Engineer: What surface does this antibody Fv cover on its target, a putative pterin-4-alpha-carbinolamine dehydratase from a Candidatus Woesearchaeota archaeon?

The target sequence: MMEHLSIKEIHDRLAELEGWEMHGSEIVKDFEFEDSKKAIEFANKVAEEAERQHHHPSINIRYNKVMITLTTHDANGLTYMDFKLARVIEQLV

The starting design: VH: QVQLVQSGAEVKKPGASVKVSCKASGYTITKHEINWMRQAPGQGLEWMGWIILGFDDATYADKFQGRVTFTLDTSISTAYMELSRLRSDDTAVYYCARLYATAYYEYFDYWGQGTLVTVSS VL: DVVMTQSPLSLPVTLGQPASISCRSSQSLLAGKGYTLLHWYLQKPGQSPQLLIYLASKRASGVPDRFSGSGSGTDFTLKISRVEAEDVGVYYCMQSLLPSYTFGQGTKLEIK

Folding the sequences together gives this model.
């Protein structure tokens, strides 16, 4: 059984991240790149890591920008896995 | 006080399987990853993968995909690593370790004492 | 995978003398907020690894101040200002930038 994080845990973890915003039960960040080729390269790296962790973000690509949305549907909220993947995504930029 | 206690040494024949246990105490086991490493005789440390219960999944290093399975029994705070189709080059000391993590960094803060698995014919 | 390379692999040292161990990564370990995701572990004879230095330069709890870590980017150094008998063992650098956590080959420190 999956458990979502408490509001305090979410606040503490989100305060450590830069540029991530909470929208409802999700966390979202927009990433901007030099061109669309770099944006697609980033998106591919994110998708590869999502497969390794068995946890998948929503990836929206618009020109040179990539919007990443994370949530855990089975928990109806945010879990440790959302923040773990967010941290790894930050290292892929 | 955080402690990870592993099961005892094992001797196996090629083709068999081994299951190593790692009992955690002093923290809430479902809030941290347990990672597994191994160390062949005279060699360095090699990461095998991780598990956290409640996410219905584990992550395995590519080298071990298809041969290793991580499980957790939260009722007794115990993680398990099972390695199948053993070969002589699987002879190693196997370690469990707890991952300490924040939003930006992580490292292994506590290790089990190690479990020697010897694979010989 | 991020390749971690240590030198030397064997380090005989006279008691009371300094020791220095080098670690090089195949890519920068600098991450967000300026953290360097490089850690050092000591494996004493017959024991499991124990955390010595985290985030390149921070000493773990209970680690004497004769141990220091430095470096950034891809080049890192662990120094022991005056080696004591209890420092014998194998030292590993480890990167946590990306899962597939990787370790250096180890540096065996011995008293000569």
């Amino acid at each position: 059984m999956m458990e979502h994080l408490s509001i305090k845990e979410i606040h503490d973890r989100l305060a450590e991240l830069e540029g991530w915003e909470m929208h409802g039960s999700e966390i979202v960040k927009d990433f901007e790149f030099e061109d669309s080729k770099k944006a697609i390269e980033f998106a591919n790296k994110v998708a590869e890591e999502a497969e390794r962790q068995h946890h998948h973000p929503s990836i929206n690509i618009r020109y040179n920008k990539v919007m990443i949305t994370l949530t855990t549907h089975d928990a109806n909220g945010l879990t440790y896995m959302d923040f773990k993947l967010a941290r790894v995504i930050e290292q892929l930029v | 006080q955080v402690q990870l206690v592993q099961s005892g040494a094992e001797v196996k024949k090629p083709g068999a399987s081994v299951k190593v246990s790692c009992k955690a105490s002093g923290y809430t086991i479902t809030k941290h990853e347990i990672n597994w490493m191994r160390q062949a005789p005279g060699q360095g440390l090699e990461w095998m993968g991780w598990i956290i219960l409640g996410f219905d999944d584990a992550t395995y290093a590519d080298k071990f995909q298809g041969r290793v399975t991580f499980t957790l029994d939260t009722s007794i705070s115990t993680a398990y690593m099972e390695l199948s189709r053993l070969r002589s080059d699987d002879t190693a000391v196997y370690y469990c370790a707890r991952l300490y993590a924040t939003a930006y960094y992580e490292y292994f803060d506590y290790w089990g004492q190690g479990t020697l698995v010897t694979v010989s014919s | 995978d991020v390749v971690m390379t240590q030198s030397p692999l064997s380090l005989p040292v006279t008691l009371g003398q300094p020791a220095s161990i080098s670690c090089r990564s195949s890519q920068s370990l600098l991450a967000g907020k300026g953290y360097t995701l490089l850690h050092w572990y000591l494996q004493k004879p017959g024991q499991s690894p124990q955390l010595l230095i985290y985030l390149a330069s921070k000493r773990a709890s209970g680690v004497p101040d004769r141990f220091s870590g430095s470096g950034s980017g891809t080049d890192f150094t662990l120094k022991i200002s005056r080696v004591e008998a209890e420092d014998v063992g194998v030292y590993y650098c480890m990167q946590s930038l990306l899962p597939s956590y990787t370790f250096g080959q180890g540096t065996k420190l011995e008293i000569k």

Analyst: The modelled site is mostly helical. It mixes charged residues such as E16, R52, K84 and R87 with polar Q91 and the more hydrophobic L17, Y80, M81 and L92. All structures and binding changes here come from computational prediction, with no laboratory measurement. Binder residues carry VH or VL, and numbering runs sequentially along each chain.

Engineer: How does VL L98F, in CDR-L3, compare with the start?

Analyst: It is predicted to weaken binding. The mutation puts an aromatic ring in place of leucine, but neither design has a reliable placement on the target, so contacts cannot explain the result.

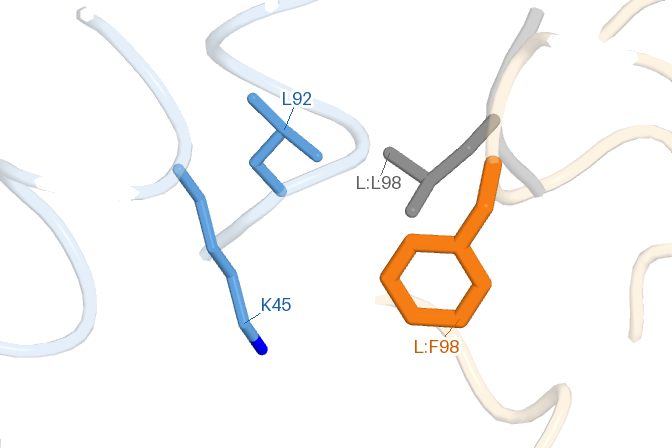
VL L98F near target K45 and L92, with the old binder overlaid on the new pose, the old side chain gray, the new one orange and target residues blue. The close-ups each come from a single predicted structure, whose polar contacts are dashed; the text goes by what most predictions agree on, which may be fewer bonds.

Engineer: And removing that side chain with VL L98G?

Analyst: This candidate is inferior to the start by the score. Glycine allows more backbone freedom, but the pose remains too uncertain to show what that does here.

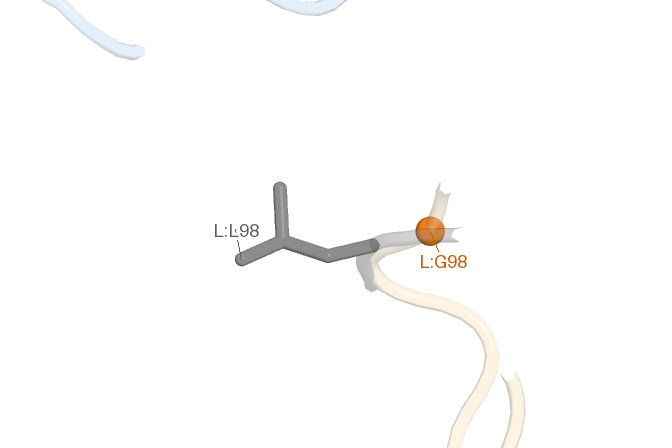
VL L98G, old binder overlaid on the new pose, with no target residue close enough to draw.

Engineer: What about VH F55I + VL L37E + VL Y101Q?

Analyst: It is a poorer predicted binder. CDR-H2 and CDR-L3 each lose a ring and CDR-L1 gains a charge, and their effects cannot be separated.

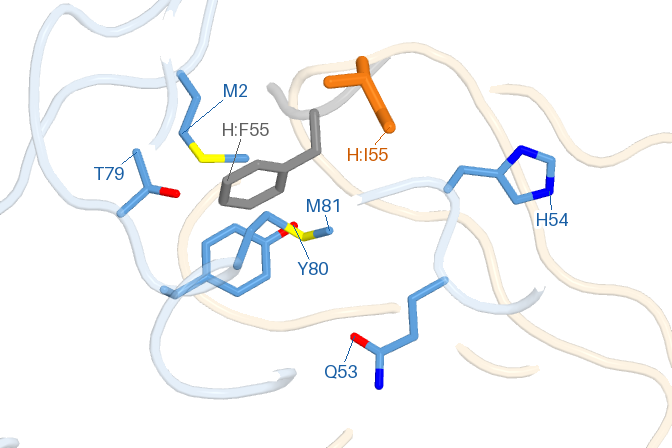
VH F55I with target M2, Q53, H54, Y80 and M81.

Engineer: How does VL A31L + VL S100V + VL Y101E fare?

Analyst: The combination is predicted to be deleterious. It adds hydrophobic bulk to CDR-L1 and CDR-L3 and trades tyrosine for an acid, with no dependable contacts to interpret.

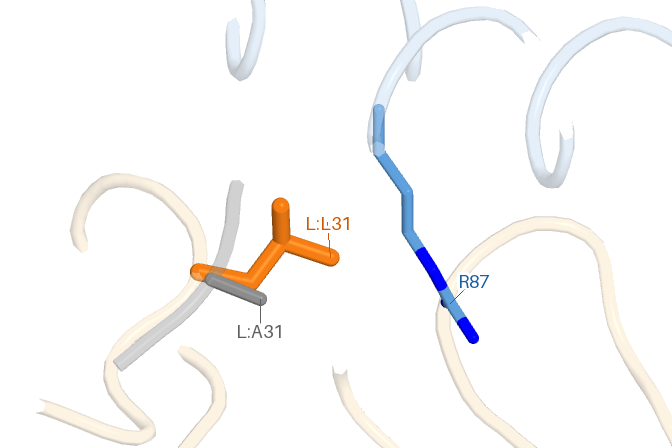
VL A31L near target R87, with the old binder overlaid on the new pose.

Engineer: What does VL Y101F do alone?

Analyst: It is predicted to weaken binding. Only the hydroxyl goes, which suggests that group has some use, though no partner for it can be assigned in this candidate.

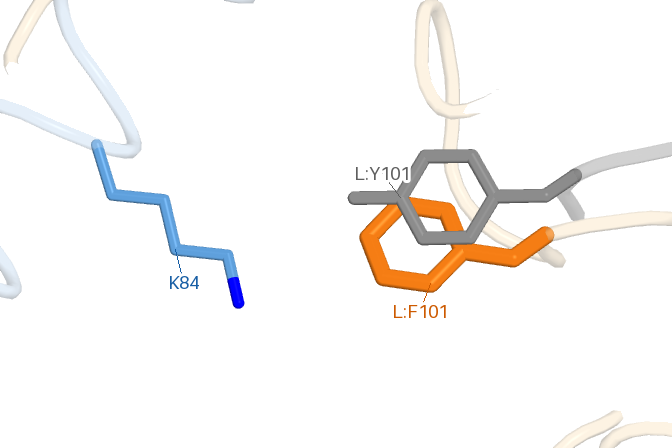
VL Y101F beside target K84.

Engineer: And VH E33Q + VH D57L + VH E106Y + VL L97N?

Analyst: By the score, it is inferior. Each VH loop loses an acid, and a CDR-L3 leucine turns polar. Shedding negative charge might be costly near the target's basic residues, but no trustworthy pose supports that inference.

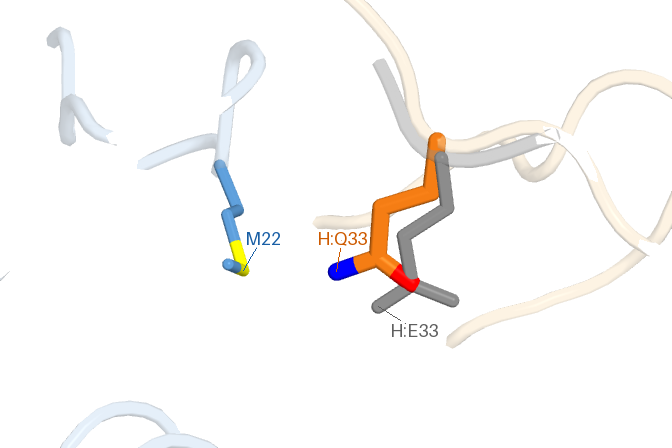
VH E33Q near target M22, with the old binder superposed on the new pose.

Engineer: What happens with VL A31P in CDR-L1?

Analyst: That mutation is predicted to be deleterious. Proline restricts the backbone and removes its amide hydrogen, but the uncertain placement leaves the cause open.

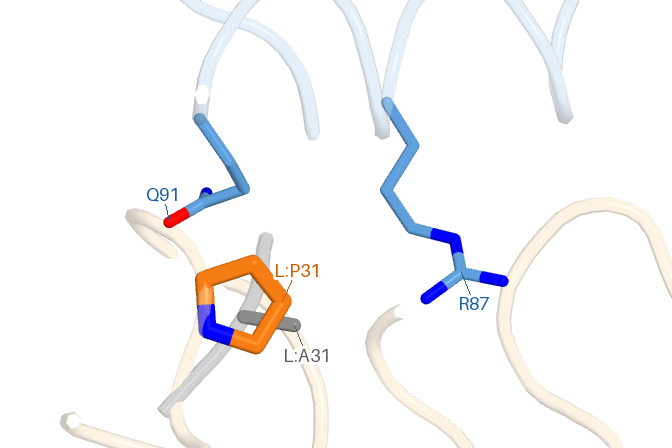
VL A31P near target R87 and Q91, with the old binder overlaid on the new pose.

Engineer: How about VH F55Y + VH L99R + VL L98M + VL Y101N?

Analyst: This is a poorer predicted binder than the start. A charge enters CDR-H3 alongside changes in CDR-H2 and CDR-L3, and no mutation can be singled out.

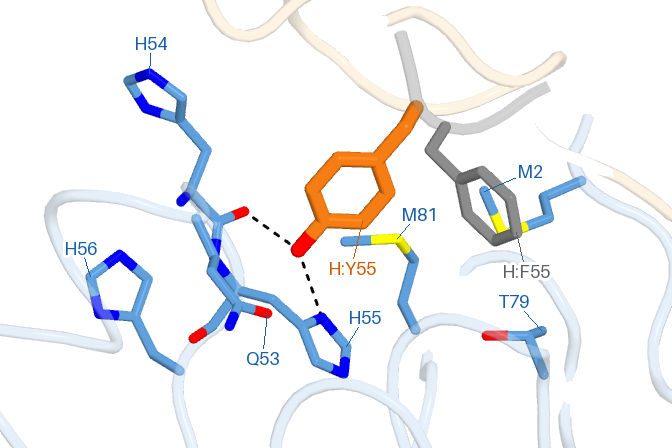
VH F55Y with target M2, Q53, H54, T79 and M81.

Engineer: And VL L97Q?

Analyst: It is inferior by the score, so the start remains the best design so far. This CDR-L3 position may prefer a hydrophobic side chain to an amide, although there are no reliable contacts to show why.

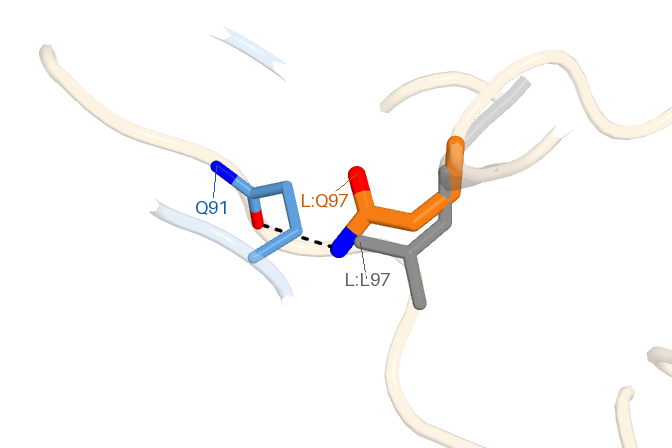
VL L97Q beside target Q91.

Engineer: What comes of VH W50F + VH T102K + VH A103E + VL P99V?

Analyst: Together they are predicted to strengthen binding, and all carry forward. The pose is now clear enough to read. In CDR-H2, VH F50 rests against target M81 and K84, while VL V99 in CDR-L3 meets target Q53. In CDR-H3, VH K102 grazes target R87, and VH E103 lies against target E16 and L17, putting like charges close together. The smaller ring or the removal of proline may improve the fit, but neither is isolated.

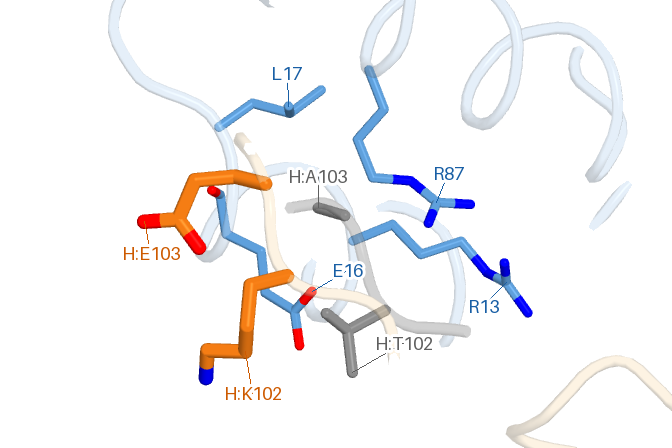
VH A103E + VH T102K with target R13, E16, L17 and R87.

Engineer: From that design, what does reverting with VH K102T do?

Analyst: It is predicted to weaken binding, so lysine stays. The pose becomes uncertain again, which lysine's slight touch on target R87 hardly explains. Perhaps its positive charge offsets the neighboring VH E103.

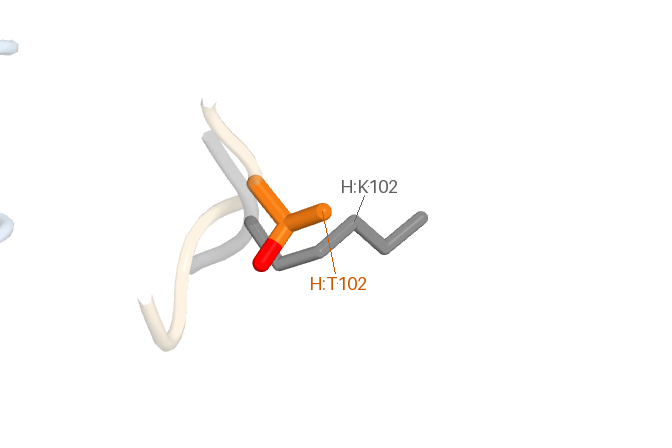
VH K102T, with no target residue near enough to draw.

Engineer: And VH E103A + VH Y104F + VL S96T + VL L98G?

Analyst: That is a far poorer predicted binder, and it is dropped. Beforehand, VH E103 contacts target E16 and L17, VH Y104 leans on target E90, VL L98 meets target E49, and VL S96 has no consistent partner. Afterward no reliable pose remains, and this candidate alone cannot assign the blame.

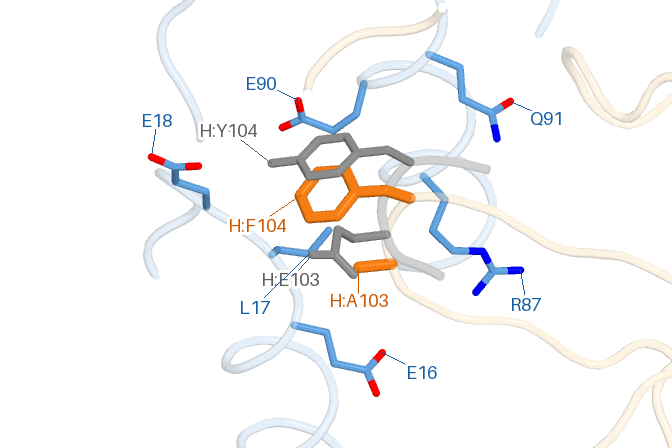
VH Y104F + VH E103A with target E16, L17, E18, R87, E90 and Q91.

Engineer: What about VH E103A by itself?

Analyst: It is predicted to be beneficial and gives the best design so far. Alanine keeps the packing against target E16 and L17, and its backbone hydrogen-bonds to E16. The likely reason is relief of repulsion between the acids without loss of close contact.

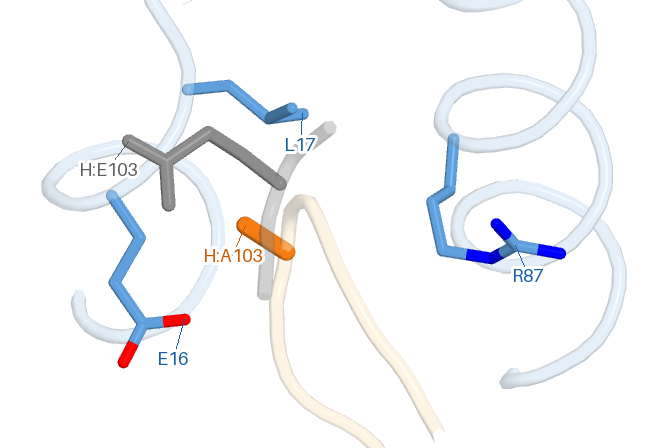
VH E103A with target E16, L17 and R87.

Engineer: How does VL L98G fare in this background?

Analyst: It is superior by the score and is kept. In the preceding pose, leucine only brushes target V88 and L92, whereas glycine makes a backbone hydrogen bond to target Q91. VH E106 also gains a hydrogen bond to target Q91, and VL V99 settles against target R52. In exchange, target K84 loses its salt bridge with VH E106 and its hydrogen bond with VL Y101, and VL K33 nears the like-charged target K29. The same mutation is inferior in the starting design, so its value apparently depends on the surrounding loops.

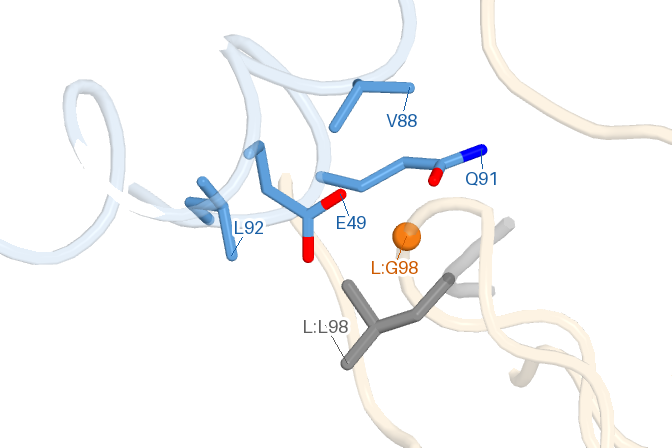
VL L98G with target E49, V88, Q91 and L92.

Engineer: What about VH F55R + VH K102T + VL L97F?

Analyst: This is a better predicted binder, and all three carry forward. VL L97 lies against target Q91, while its replacement reaches hydrophobic L92. VL G32 gains a backbone-to-backbone hydrogen bond with target Q91, and VL V99 adds contact with target K84.

The VH mutations give up contacts. VH F55 rests on target M2 and M81, but arginine finds no steady partner. VH K102 by now forms a salt bridge with target E16, whereas threonine only skims E16 and R87. Lysine may be dispensable once VH E103 is gone, and the VL contacts may outweigh these losses, but no candidate isolates the source of the gain.

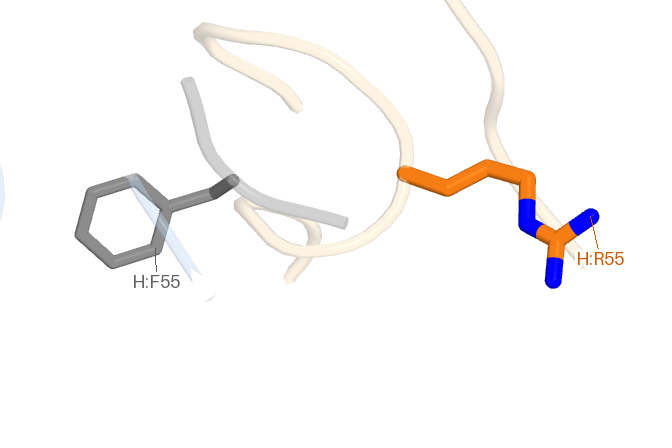
VH F55R, old binder overlaid on the new pose, with no target residue within drawing range.

Engineer: And VH Y104N in CDR-H3?

Analyst: It is predicted to weaken binding greatly, so tyrosine stays. Tyrosine lies against target L17 and E90, its hydroxyl bonds to the backbone of E18, and its own backbone bonds to Q91. The shorter asparagine instead touches target E16 and hydrogen-bonds to its backbone.

The pose shifts as well. VH I52 moves from target Y80 to M81, VH F50 leaves target M81, and VH E106 loses its bond to target Q91. VH R55 gains a hydrogen bond to the target's H54 backbone and a salt bridge with D74, apparently too little to compensate. The tyrosine probably anchors the loop.

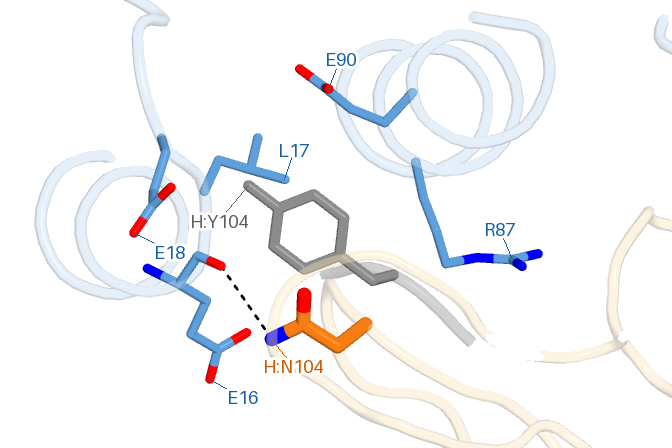
VH Y104N with target E16, L17, E18, R87 and E90.

Engineer: What does VH D57Y do in CDR-H2?

Analyst: It is predicted to be about neutral and is not kept. Aspartate scarcely reaches target M2, while tyrosine sits against M2 and M81. However, VH F50 loses its own contact with target M81, so gain and loss may cancel.

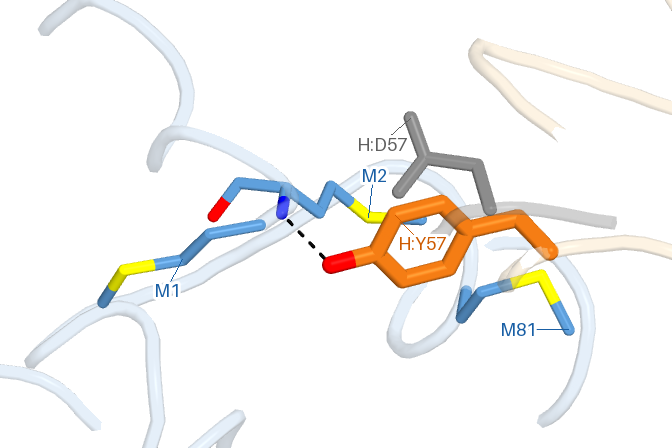
VH D57Y with target M1, M2 and M81.

Engineer: Which design ranks highest overall?

Analyst: The one that differs from the start by VH W50F + VH F55R + VL L97F + VL L98G + VL P99V. It is a far better predicted binder than the start, though confidence in its interface is only moderate.

Its sequence: VH: QVQLVQSGAEVKKPGASVKVSCKASGYTITKHEINWMRQAPGQGLEWMGFIILGRDDATYADKFQGRVTFTLDTSISTAYMELSRLRSDDTAVYYCARLYATAYYEYFDYWGQGTLVTVSS VL: DVVMTQSPLSLPVTLGQPASISCRSSQSLLAGKGYTLLHWYLQKPGQSPQLLIYLASKRASGVPDRFSGSGSGTDFTLKISRVEAEDVGVYYCMQSFGVSYTFGQGTKLEIK

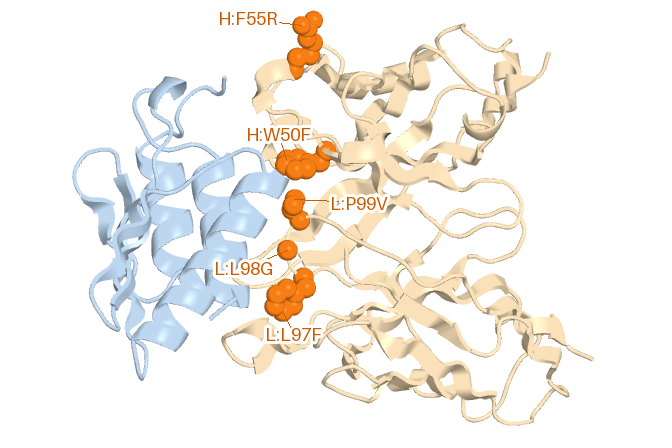
The whole final complex, with the target pale blue, the binder pale orange and side chains that differ from the start as orange spheres.

Engineer: So what does this target want from a binder?

Analyst: The predictions favor surrounding target Q91, with hydrogen bonds from VH E106 and the backbones of VH Y104, VL G32 and VL G98, plus packing from VL A31 and VL L37. They favor tyrosine at VH 104, a small neutral residue at VH 103, and glycine at VL 98 once the other loops suit it.

Hydrophobic side chains supply further modelled contact: VH F50 on target M81 and K84, VH I52 on target Y80, VL F97 on target L92, and VL V99 on target R52, Q53 and K84. Salt bridges pair VH E33, VH E106, VH K31, VL K33 and VL D1 with target K84, R87, E9, E18 and R52 respectively, though none of those binder residues is tested alone.

The predictions argue against an acid beside target E16, a short polar replacement for VH Y104 and, at least in the starting background, proline at VL 31, glutamine at VL 97 or loss of the VL Y101 hydroxyl.